Scientist: The target is a DUF6318 domain-containing protein from an unclassified Aeromicrobium: MPPQASEDSPEGAAAFVKHYVDVFNYAAATGDVDELSRLSSPDCEGCQKYASKFRAIYSGGDRIAEKLWTLSDSDLLISRHMRVTAVINVNKGHGQTQPYKFNFDLPNEAPFVVEQLTLEETS

The starting nanobody is: QVQLVESGGGLVQPGGRLRLSCAASGFTIPPWLMQWYRQSPGTERELVAAITAITGGTDYGDSVKGRFTISRDNAKTTVYLEMNSLKPEDTATYYCSAFLPILDYWGRGTQVTVSS

In silico complex, binder last:
């Protein structure tokens, strides 16, 4: 984890989310969800959902061959109550990529974990 | 448009059997994971069974292991849940779901009631 991701600041929160995306991609690529789970609150239903899905896919013998999430630095927005909003390009396979807007709710101060992970729906 | 339609629910006696079906349509890429969930009023939704897209590997909730079997057809567009040795605690609305990163898609559910 980059040192900046542990800083008690808005910049630290943004760096933490970038790191979380890297850990998410590692979990997706390997089925090893241990670090993803460590960076996630047990009460984060969105986080636990994805960890559960990756575990199920890999225990069933399938593989995710491609990088799942792509995040650009310009696609982060920090708003009230340490919410980081990110536009993430999701690789759905077969040459298909689609942008989604995620909200990462973090505690008010470091050390950071993701307390809620939610997808904003487009109308 | 993605659509999941469950069927096969009903009323059965304890020890009975049912077969649920989930017809999936509107996917341009096969879902990576198909699952059955169930929910009784006042409880949280519970994972019952899962099957993977390519290898067809399966997993089950502890309360249904050995009694329920998830399977799929050759086109991987219909998923089944064979339910044997049914118990009153299996009474619930059963939901089919599909995971295609990063979204879950849900059917409307089918009711299973196990009662004398």
């Amino acid at each position: 984890m980059p040192p900046q991701a542990s800083e008690d600041s808005p910049e630290g929160a943004a760096a933490f989310v970038k790191h979380y995306v890297d850990v998410f991609n590692y979990a997706a690529a390997t089925g090893d969800v241990d670090e993803l789970s460590r960076l996630s609150s047990p009460d984060c239903e969105g986080c636990q959902k994805y960890a559960s899905k990756f575990r199920a896919i890999y225990s069933g013998g399938d593989r995710i061959a491609e990088k799942l999430w792509t995040l650009s630095d310009s696609d982060l927005l920090i708003s009230r109550h340490m919410r980081v909003t990110a536009v993430i390009n999701v690789n759905k396979g077969h040459g298909q990529t689609q942008p989604y807007k995620f909200n990462f709710d973090l505690p008010n101060e470091a050390p950071f974990v993701v307390e809620q992970l939610t997808l904003e729906e487009t109308s | 448009q993605v659509q999941l339609v469950e069927s096969g629910g009903g009323l059965v006696q304890p020890g009975g059997r049912l077969r649920l079906s989930c017809a999936a349509s509107g996917f341009t890429i096969p879902p990576w994971l198909m699952q059955w969930y169930r929910q009784s009023p006042g409880t949280e939704r519970e994972l019952v069974a899962a099957i993977t897209a390519i290898t067809g590997g399966t997993d089950y909730g502890d309360s249904v292991k050995g009694r329920f079997t998830i399977s799929r057809d050759n086109a991987k567009t219909t998923v089944y849940l064979e339910m044997n040795s049914l118990k009153p605690e299996d009474t619930a609305t059963y939901y089919c779901s599909a995971f295609l990163p990063i979204l879950d898609y849900w059917g409307r559910g089918t009711q299973v009631t196990v009662s004398s």

All structures and binding effects here are computed, not measured.

Numbering sequentially along each chain, what happens to affinity when I54->H, T55->Y and G56->N enter the binder's CDR2?

Colleague: Predicted affinity falls sharply. Binder H54 keeps the isoleucine's contacts with target D62, and N56 finds no steady partner. Y55 retains a backbone hydrogen bond to target D62 but loses the threonine's side-chain bonds to target G60 and D62. With three swaps together, none can be singled out. The starting design remains the baseline.

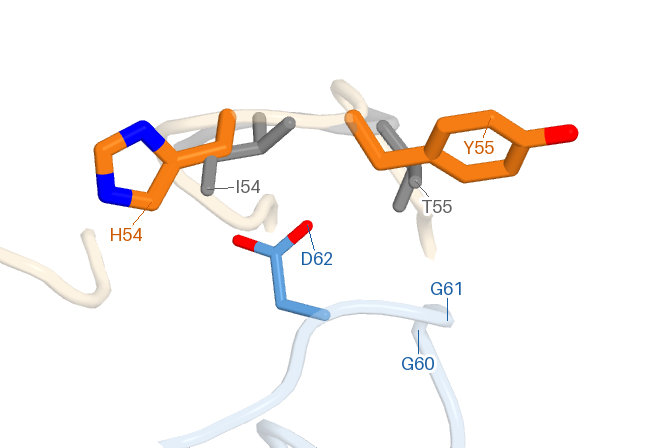
Binder swaps T55->Y and I54->H, with old side chains gray, new ones orange, and target G60, G61 and D62 blue. Each close-up shows one of several predicted models, with close polar atoms joined by dashes; some don't hold up in repeat predictions, and the text doesn't count them.

Scientist: How would you tag T55->G on its own: better, worse or tie?

Colleague: Worse, by a wide predicted margin. Glycine keeps only the backbone bond to target D62, giving up both side-chain hydrogen bonds and the packing against target G61. Binder I54 also stops packing against target D62. Removing the side chain may leave this turn too flexible and poorly supported.

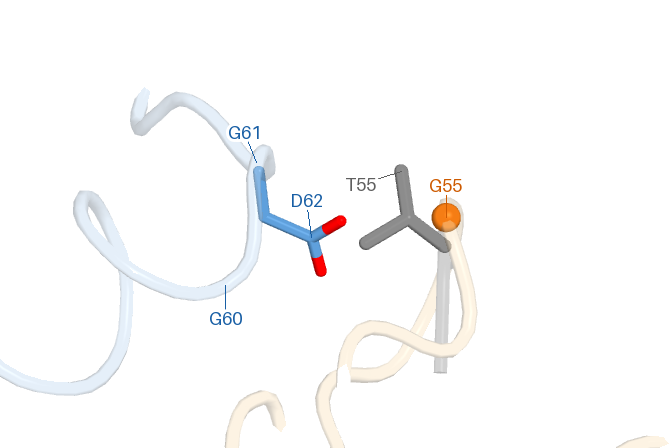
Binder swap T55->G beside target G60, G61 and D62.

Scientist: Where does T55->E belong: stronger binder, weaker binder or no change?

Colleague: No real change is predicted, so the baseline stays. Glutamate also loses the threonine's side-chain hydrogen bonds, yet still rests against target G61 and keeps the backbone bond to target D62. That suggests the hydroxyl is dispensable when another side chain can support the turn.

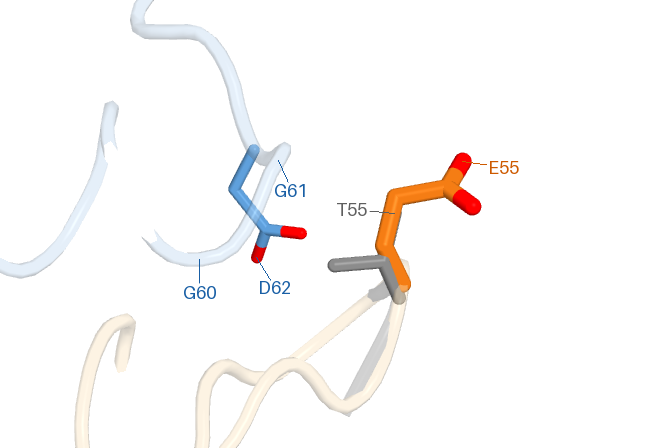
Binder swap T55->E beside target G60, G61 and D62.

Scientist: How would you characterise P101->W, in the binder's CDR3?

Colleague: Favourable: modelled binding improves, and this becomes the baseline. Proline lies against target L68, whereas tryptophan lies against target K92. Meanwhile, binder I29 loses its packing with target K92 and H94. A broad aromatic ring can cover the hydrocarbon stretch of a lysine, which may outweigh those losses.

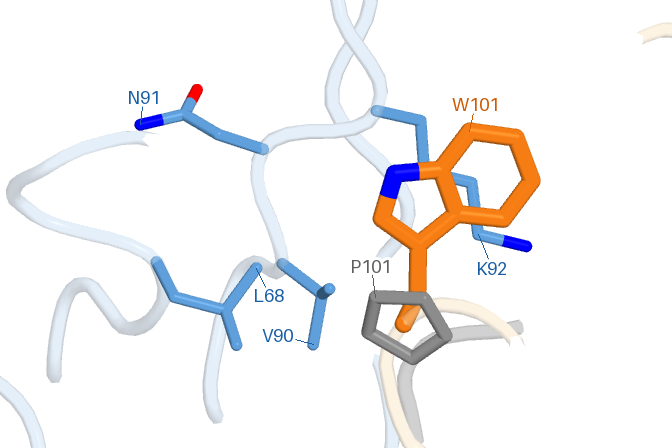
Binder swap P101->W with target L68, V90, N91 and K92.

Scientist: Is binding stronger or weaker with T52->I in CDR2?

Colleague: Much weaker, by prediction. The threonine touches target I57, G60 and D62 and hydrogen-bonds to that aspartate, while isoleucine keeps only the I57 contact. Binder A53 and I54 also lose their backbone bonds to target D62, so the larger, nonpolar side chain seems to push the loop out of position.

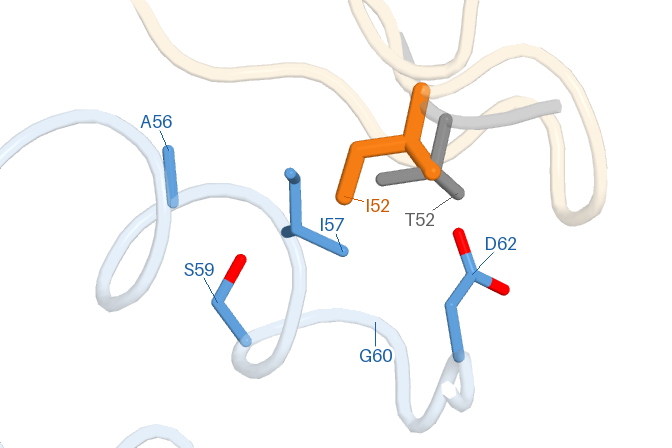
Binder swap T52->I near target I57, G60 and D62.

Scientist: Do the binder swaps W32->A, F99->M and L103->Y together favour binding or disfavour it?

Colleague: They strongly disfavour it in the prediction. In the baseline, binder W32 covers target I57, I64 and L68, binder F99 meets target Y50, K53 and I57, and binder L103 only grazes the surface. The variant cannot be placed reliably on the target, so its contacts are unknown. Removing two aromatics from a largely hydrophobic patch is a plausible cause, but this step isolates no swap.

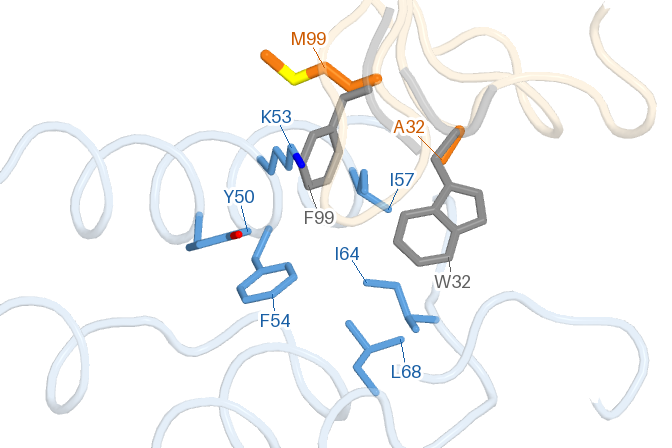
Binder swaps F99->M and W32->A with target Y50, K53, F54, I57, I64 and L68.

Scientist: What does I102->T in CDR3 do to affinity?

Colleague: Computed affinity rises, and T102 joins W101 in the baseline. Isoleucine sits among target Y50, W69, V90, Y100, F102 and L119. Threonine keeps the backbone bond to target Y50, settles against target F24, L68 and W69, and hydrogen-bonds to that tryptophan. Binder Y37 also gains a bond to target K53. This greasy pocket apparently rewards a small side chain able to reach a polar partner within it.

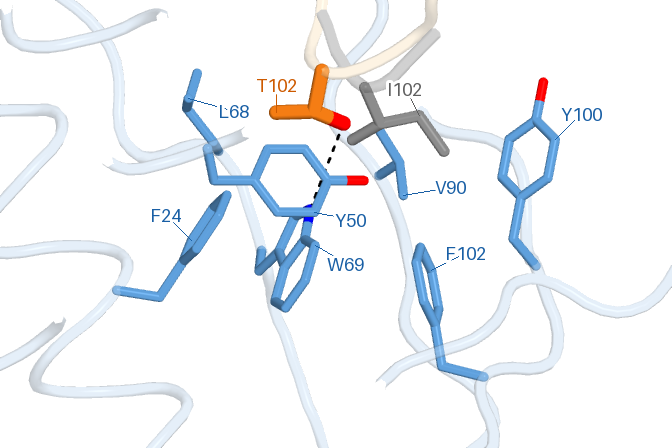
Binder swap I102->T among target F24, Y50, L68, W69, V90, Y100 and F102.

Scientist: Better, worse or tie for the binder's T52->N?

Colleague: Far worse, as modelled. Asparagine bonds to the backbone of target I57, replacing the threonine's packing and its current bond to the backbone of target G60. As with isoleucine, binder A53 and I54 lose their backbone bonds to target D62. Polar and nonpolar replacements both suffer, so threonine's compact shape probably matters.

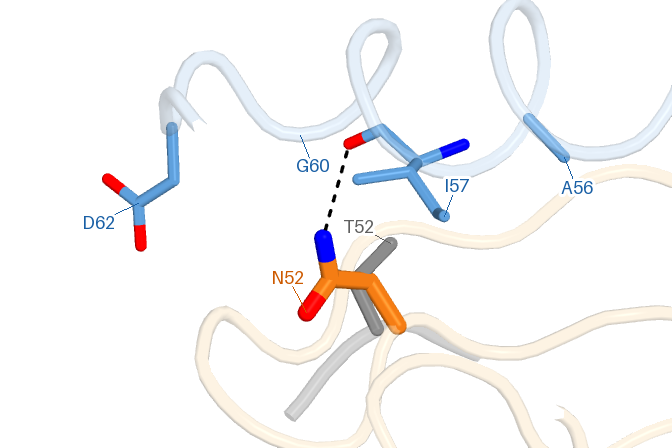
Binder swap T52->N near target A56, I57, G60 and D62.

Scientist: Does W101->E make a stronger binder, a weaker one, or no change?

Colleague: A weaker binder is predicted. In this baseline, the tryptophan spreads across target E66, L68, N91, K92 and G93 and bonds to that lysine's backbone. Glutamate forms a salt bridge with target K92 but packs against nothing else. One charge pair seems a poor trade for so much covered surface.

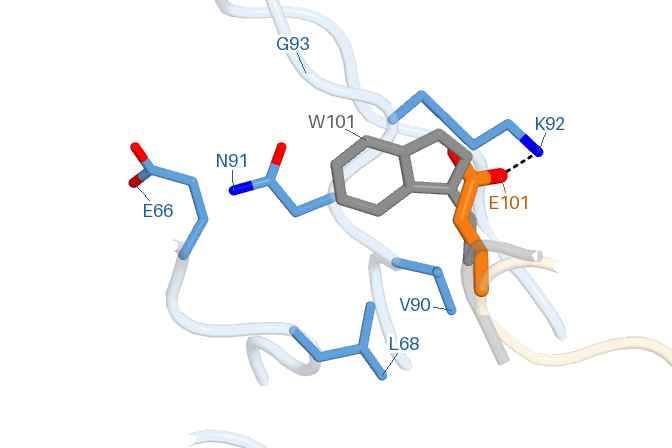
Binder swap W101->E with target E66, L68, N91, K92 and G93.

Scientist: What is the effect of W32->L in CDR1?

Colleague: Unfavourable: predicted binding suffers badly. Leucine still reaches target I57 and I64 but misses target L68, and binder W101 loses its bond to the backbone of target K92. Hydrophobic character alone appears insufficient here, with tryptophan's breadth needed to span the patch.

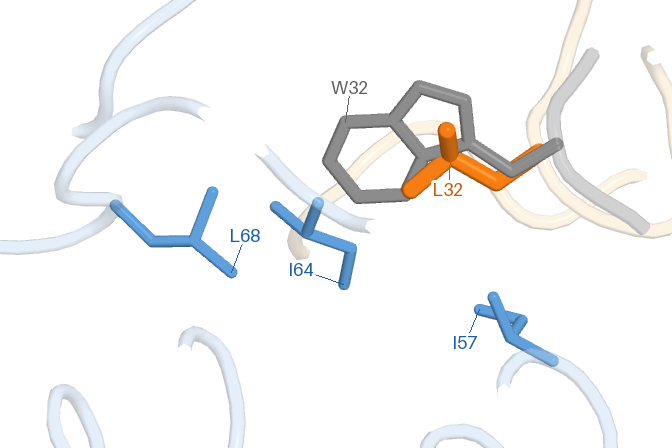
Binder swap W32->L beside target I57, I64 and L68.

Scientist: Which word fits binding after T55->N in CDR2, stronger or weaker?

Colleague: Neither; it is predicted to be about equal, and T55 stays. Asparagine reproduces the threonine's present contacts, touching target G61 and hydrogen-bonding to both that glycine's backbone and target D62. One small polar side chain seems to stand in for another.

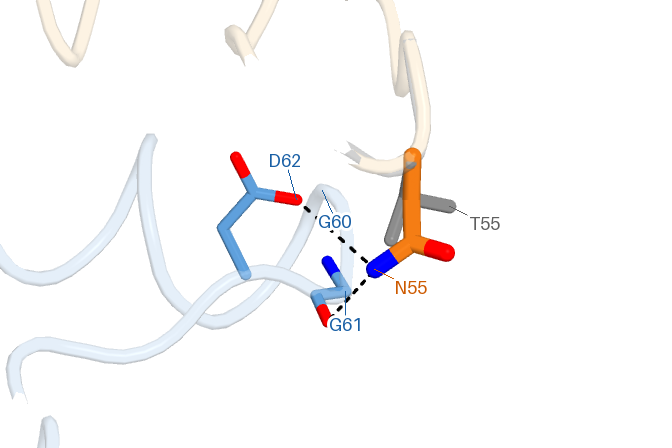
Binder swap T55->N beside target G60, G61 and D62.

Scientist: Does combining W32->V, Q35->E and I54->R in the binder favour binding or disfavour it?

Colleague: It heavily disfavours modelled binding. Two salt bridges appear: binder E35 with target K53, replacing a hydrogen bond, and binder R54 with target D62. However, valine at 32 touches only target I57, and binder A53 loses its backbone bond to target D62. The shrunken hydrophobic contact echoes W32->L, although the other swaps may contribute.

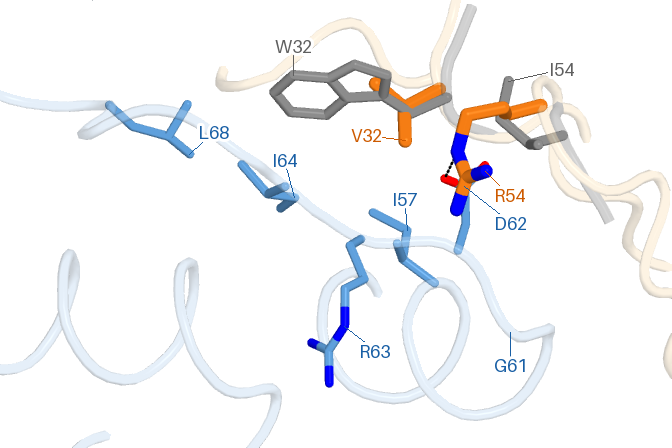
Binder swaps W32->V and I54->R with target I57, D62, I64 and L68.

Scientist: What happens to affinity with W101->S in CDR3?

Colleague: It is predicted to fall. Serine keeps contact with target K92 but gives up target E66, L68, N91 and G93, along with the hydrogen bond to the lysine's backbone. Proline, glutamate and serine all trail tryptophan here, which points to the value of a large, flat surface.

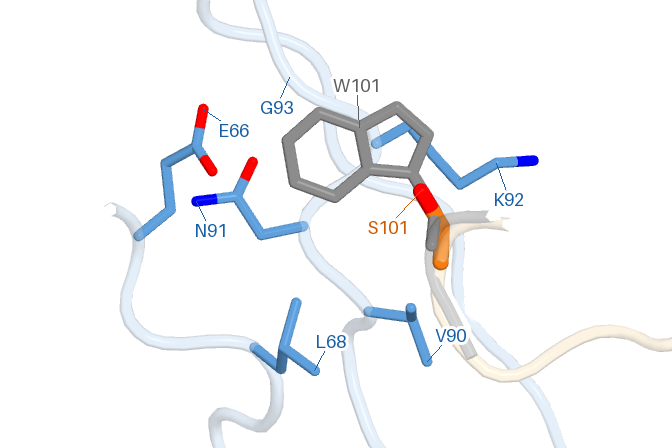
Binder swap W101->S with target E66, L68, N91, K92 and G93.

Scientist: How would you tag a binder carrying I29->E, I54->V and G57->Q: better, worse or tie?

Colleague: Better in the prediction, so all three enter the baseline. Binder Q57 packs against target G60, which the glycine only brushes. Binder position 29 still just skims target H94, and V54 keeps the isoleucine's contacts with target D62. Nearby, a bond to the backbone of target G60 passes from binder T52 to T55, and T52 loses packing. The glutamine's added contact may help, but no swap is isolated. The gain comes despite binder E44 now lying near the like-charged target E45.

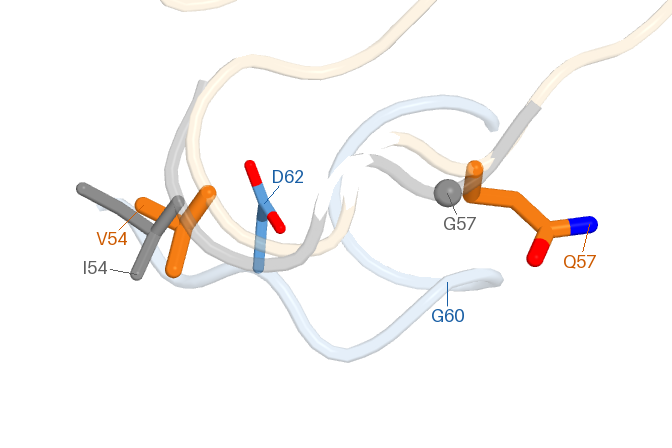
Binder swaps I54->V and G57->Q beside target G60 and D62.

Scientist: Which bin takes L33->H, W101->F and L103->I together: stronger binder, weaker binder or no change?

Colleague: A far weaker binder, as computed. Binder H33 gains a bond to the backbone of target K53 but loses target A56. The smaller ring at 101 no longer reaches target E66 or L68, while binder I103 adds target V90. In CDR2, A53, V54 and T55 each lose a hydrogen bond to target D62. The disturbance is widespread, and I cannot assign it to one swap.

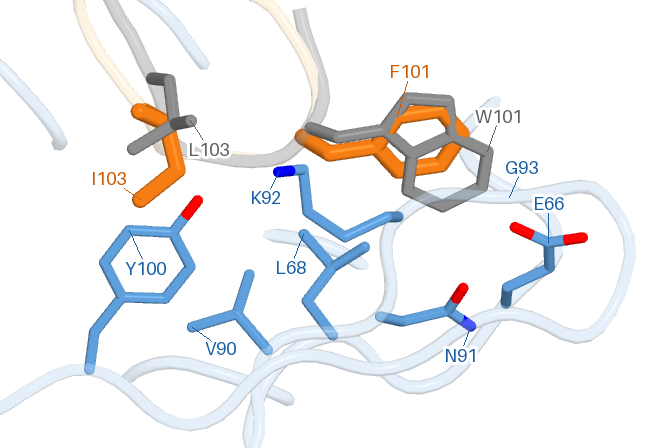
Binder swaps W101->F and L103->I with target E66, L68, V90, K92 and Y100.

Scientist: How would you characterise L33->E alone, in CDR1?

Colleague: Very unfavourable: expected binding drops steeply. Leucine nestles against target K53, A56 and I57. Glutamate trades that packing for a salt bridge to the lysine, while binder Q35 and D104 lose their own bonds to it. The new charge probably competes for an already engaged partner and leaves a nonpolar spot uncovered.

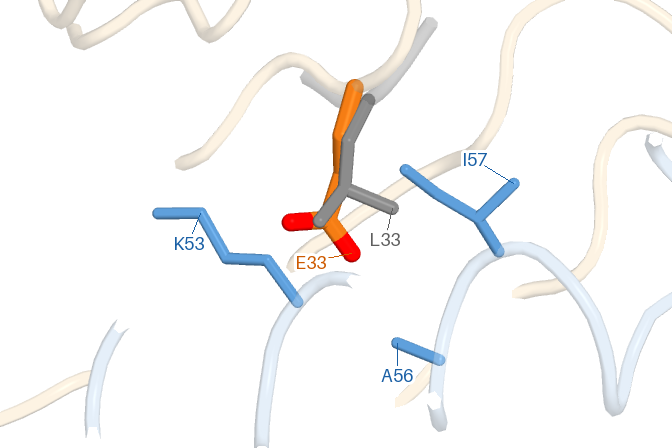
Binder swap L33->E beside target K53, A56 and I57.

Scientist: Stronger or weaker with T28->A, also in CDR1?

Colleague: Neither; predicted binding is about equal, and the baseline keeps T28. Neither threonine nor alanine makes a lasting contact with the target, so there is presumably little to gain or lose.

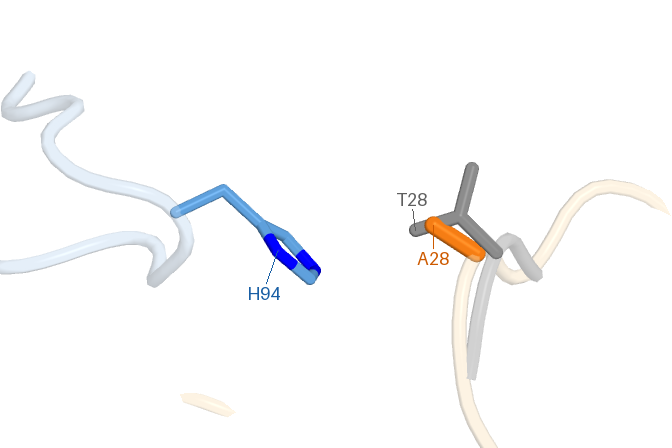
Binder swap T28->A with target H94.

Scientist: Does V54->R in CDR2 favour binding or disfavour it?

Colleague: Neither, it seems from the prediction, so V54 stays. Arginine packs against target D62 and keeps the backbone bond to it, just as valine does, with no salt bridge in this step. The backbone appears to matter more here than the side chain.

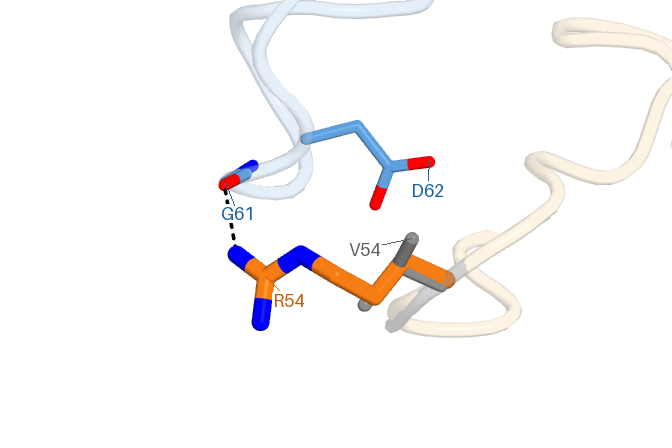
Binder swap V54->R beside target G61 and D62.

Scientist: Which design comes out best overall?

Colleague: The one carrying I29->E, I54->V, G57->Q, P101->W and I102->T. It is predicted to bind far better than the starting nanobody, with a confidently modelled interface.

Its sequence is: QVQLVESGGGLVQPGGRLRLSCAASGFTEPPWLMQWYRQSPGTERELVAAITAVTGQTDYGDSVKGRFTISRDNAKTTVYLEMNSLKPEDTATYYCSAFLWTLDYWGRGTQVTVSS

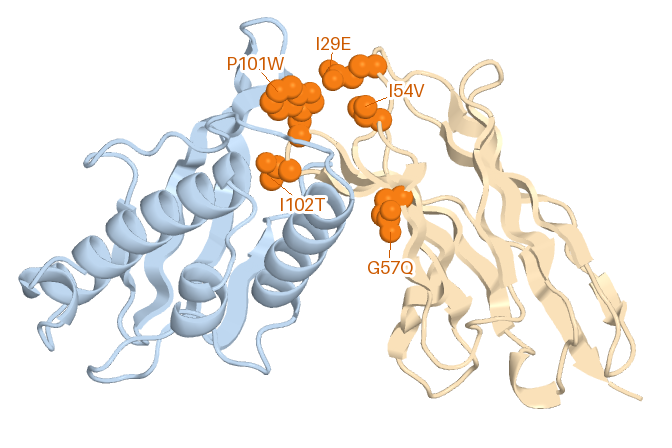
The final complex, with the target pale blue, the binder pale orange, and side chains that differ from the start as orange spheres.

Scientist: What does this target want from a binder?

Colleague: The predictions favour broad nonpolar coverage around target I57. Binder W32 spans target I57, I64 and L68, with binder L33 alongside. Binder F99 adds contact with target Y50 and F54, though it is never changed alone. In CDR3, the predictions prefer tryptophan at 101, stretching from target L68 to K92, and threonine over isoleucine at 102, where it bonds to target W69.

On the polar side, they favour a CDR2 shaped so that the backbone of binder residues 53 to 55 holds target D62. Threonine at 52 seems to support that shape, while 54 accepts valine or arginine and 55 accepts threonine, asparagine or glutamate. Binder Q35 and D104 engage target K53, and D104 also pairs with target K49.

The binder changes to avoid are shrinking W32 or W101, putting isoleucine or asparagine at 52, glycine at 55, or glutamate at 33. Wherever a swap here trades packing for a salt bridge, predicted binding falls.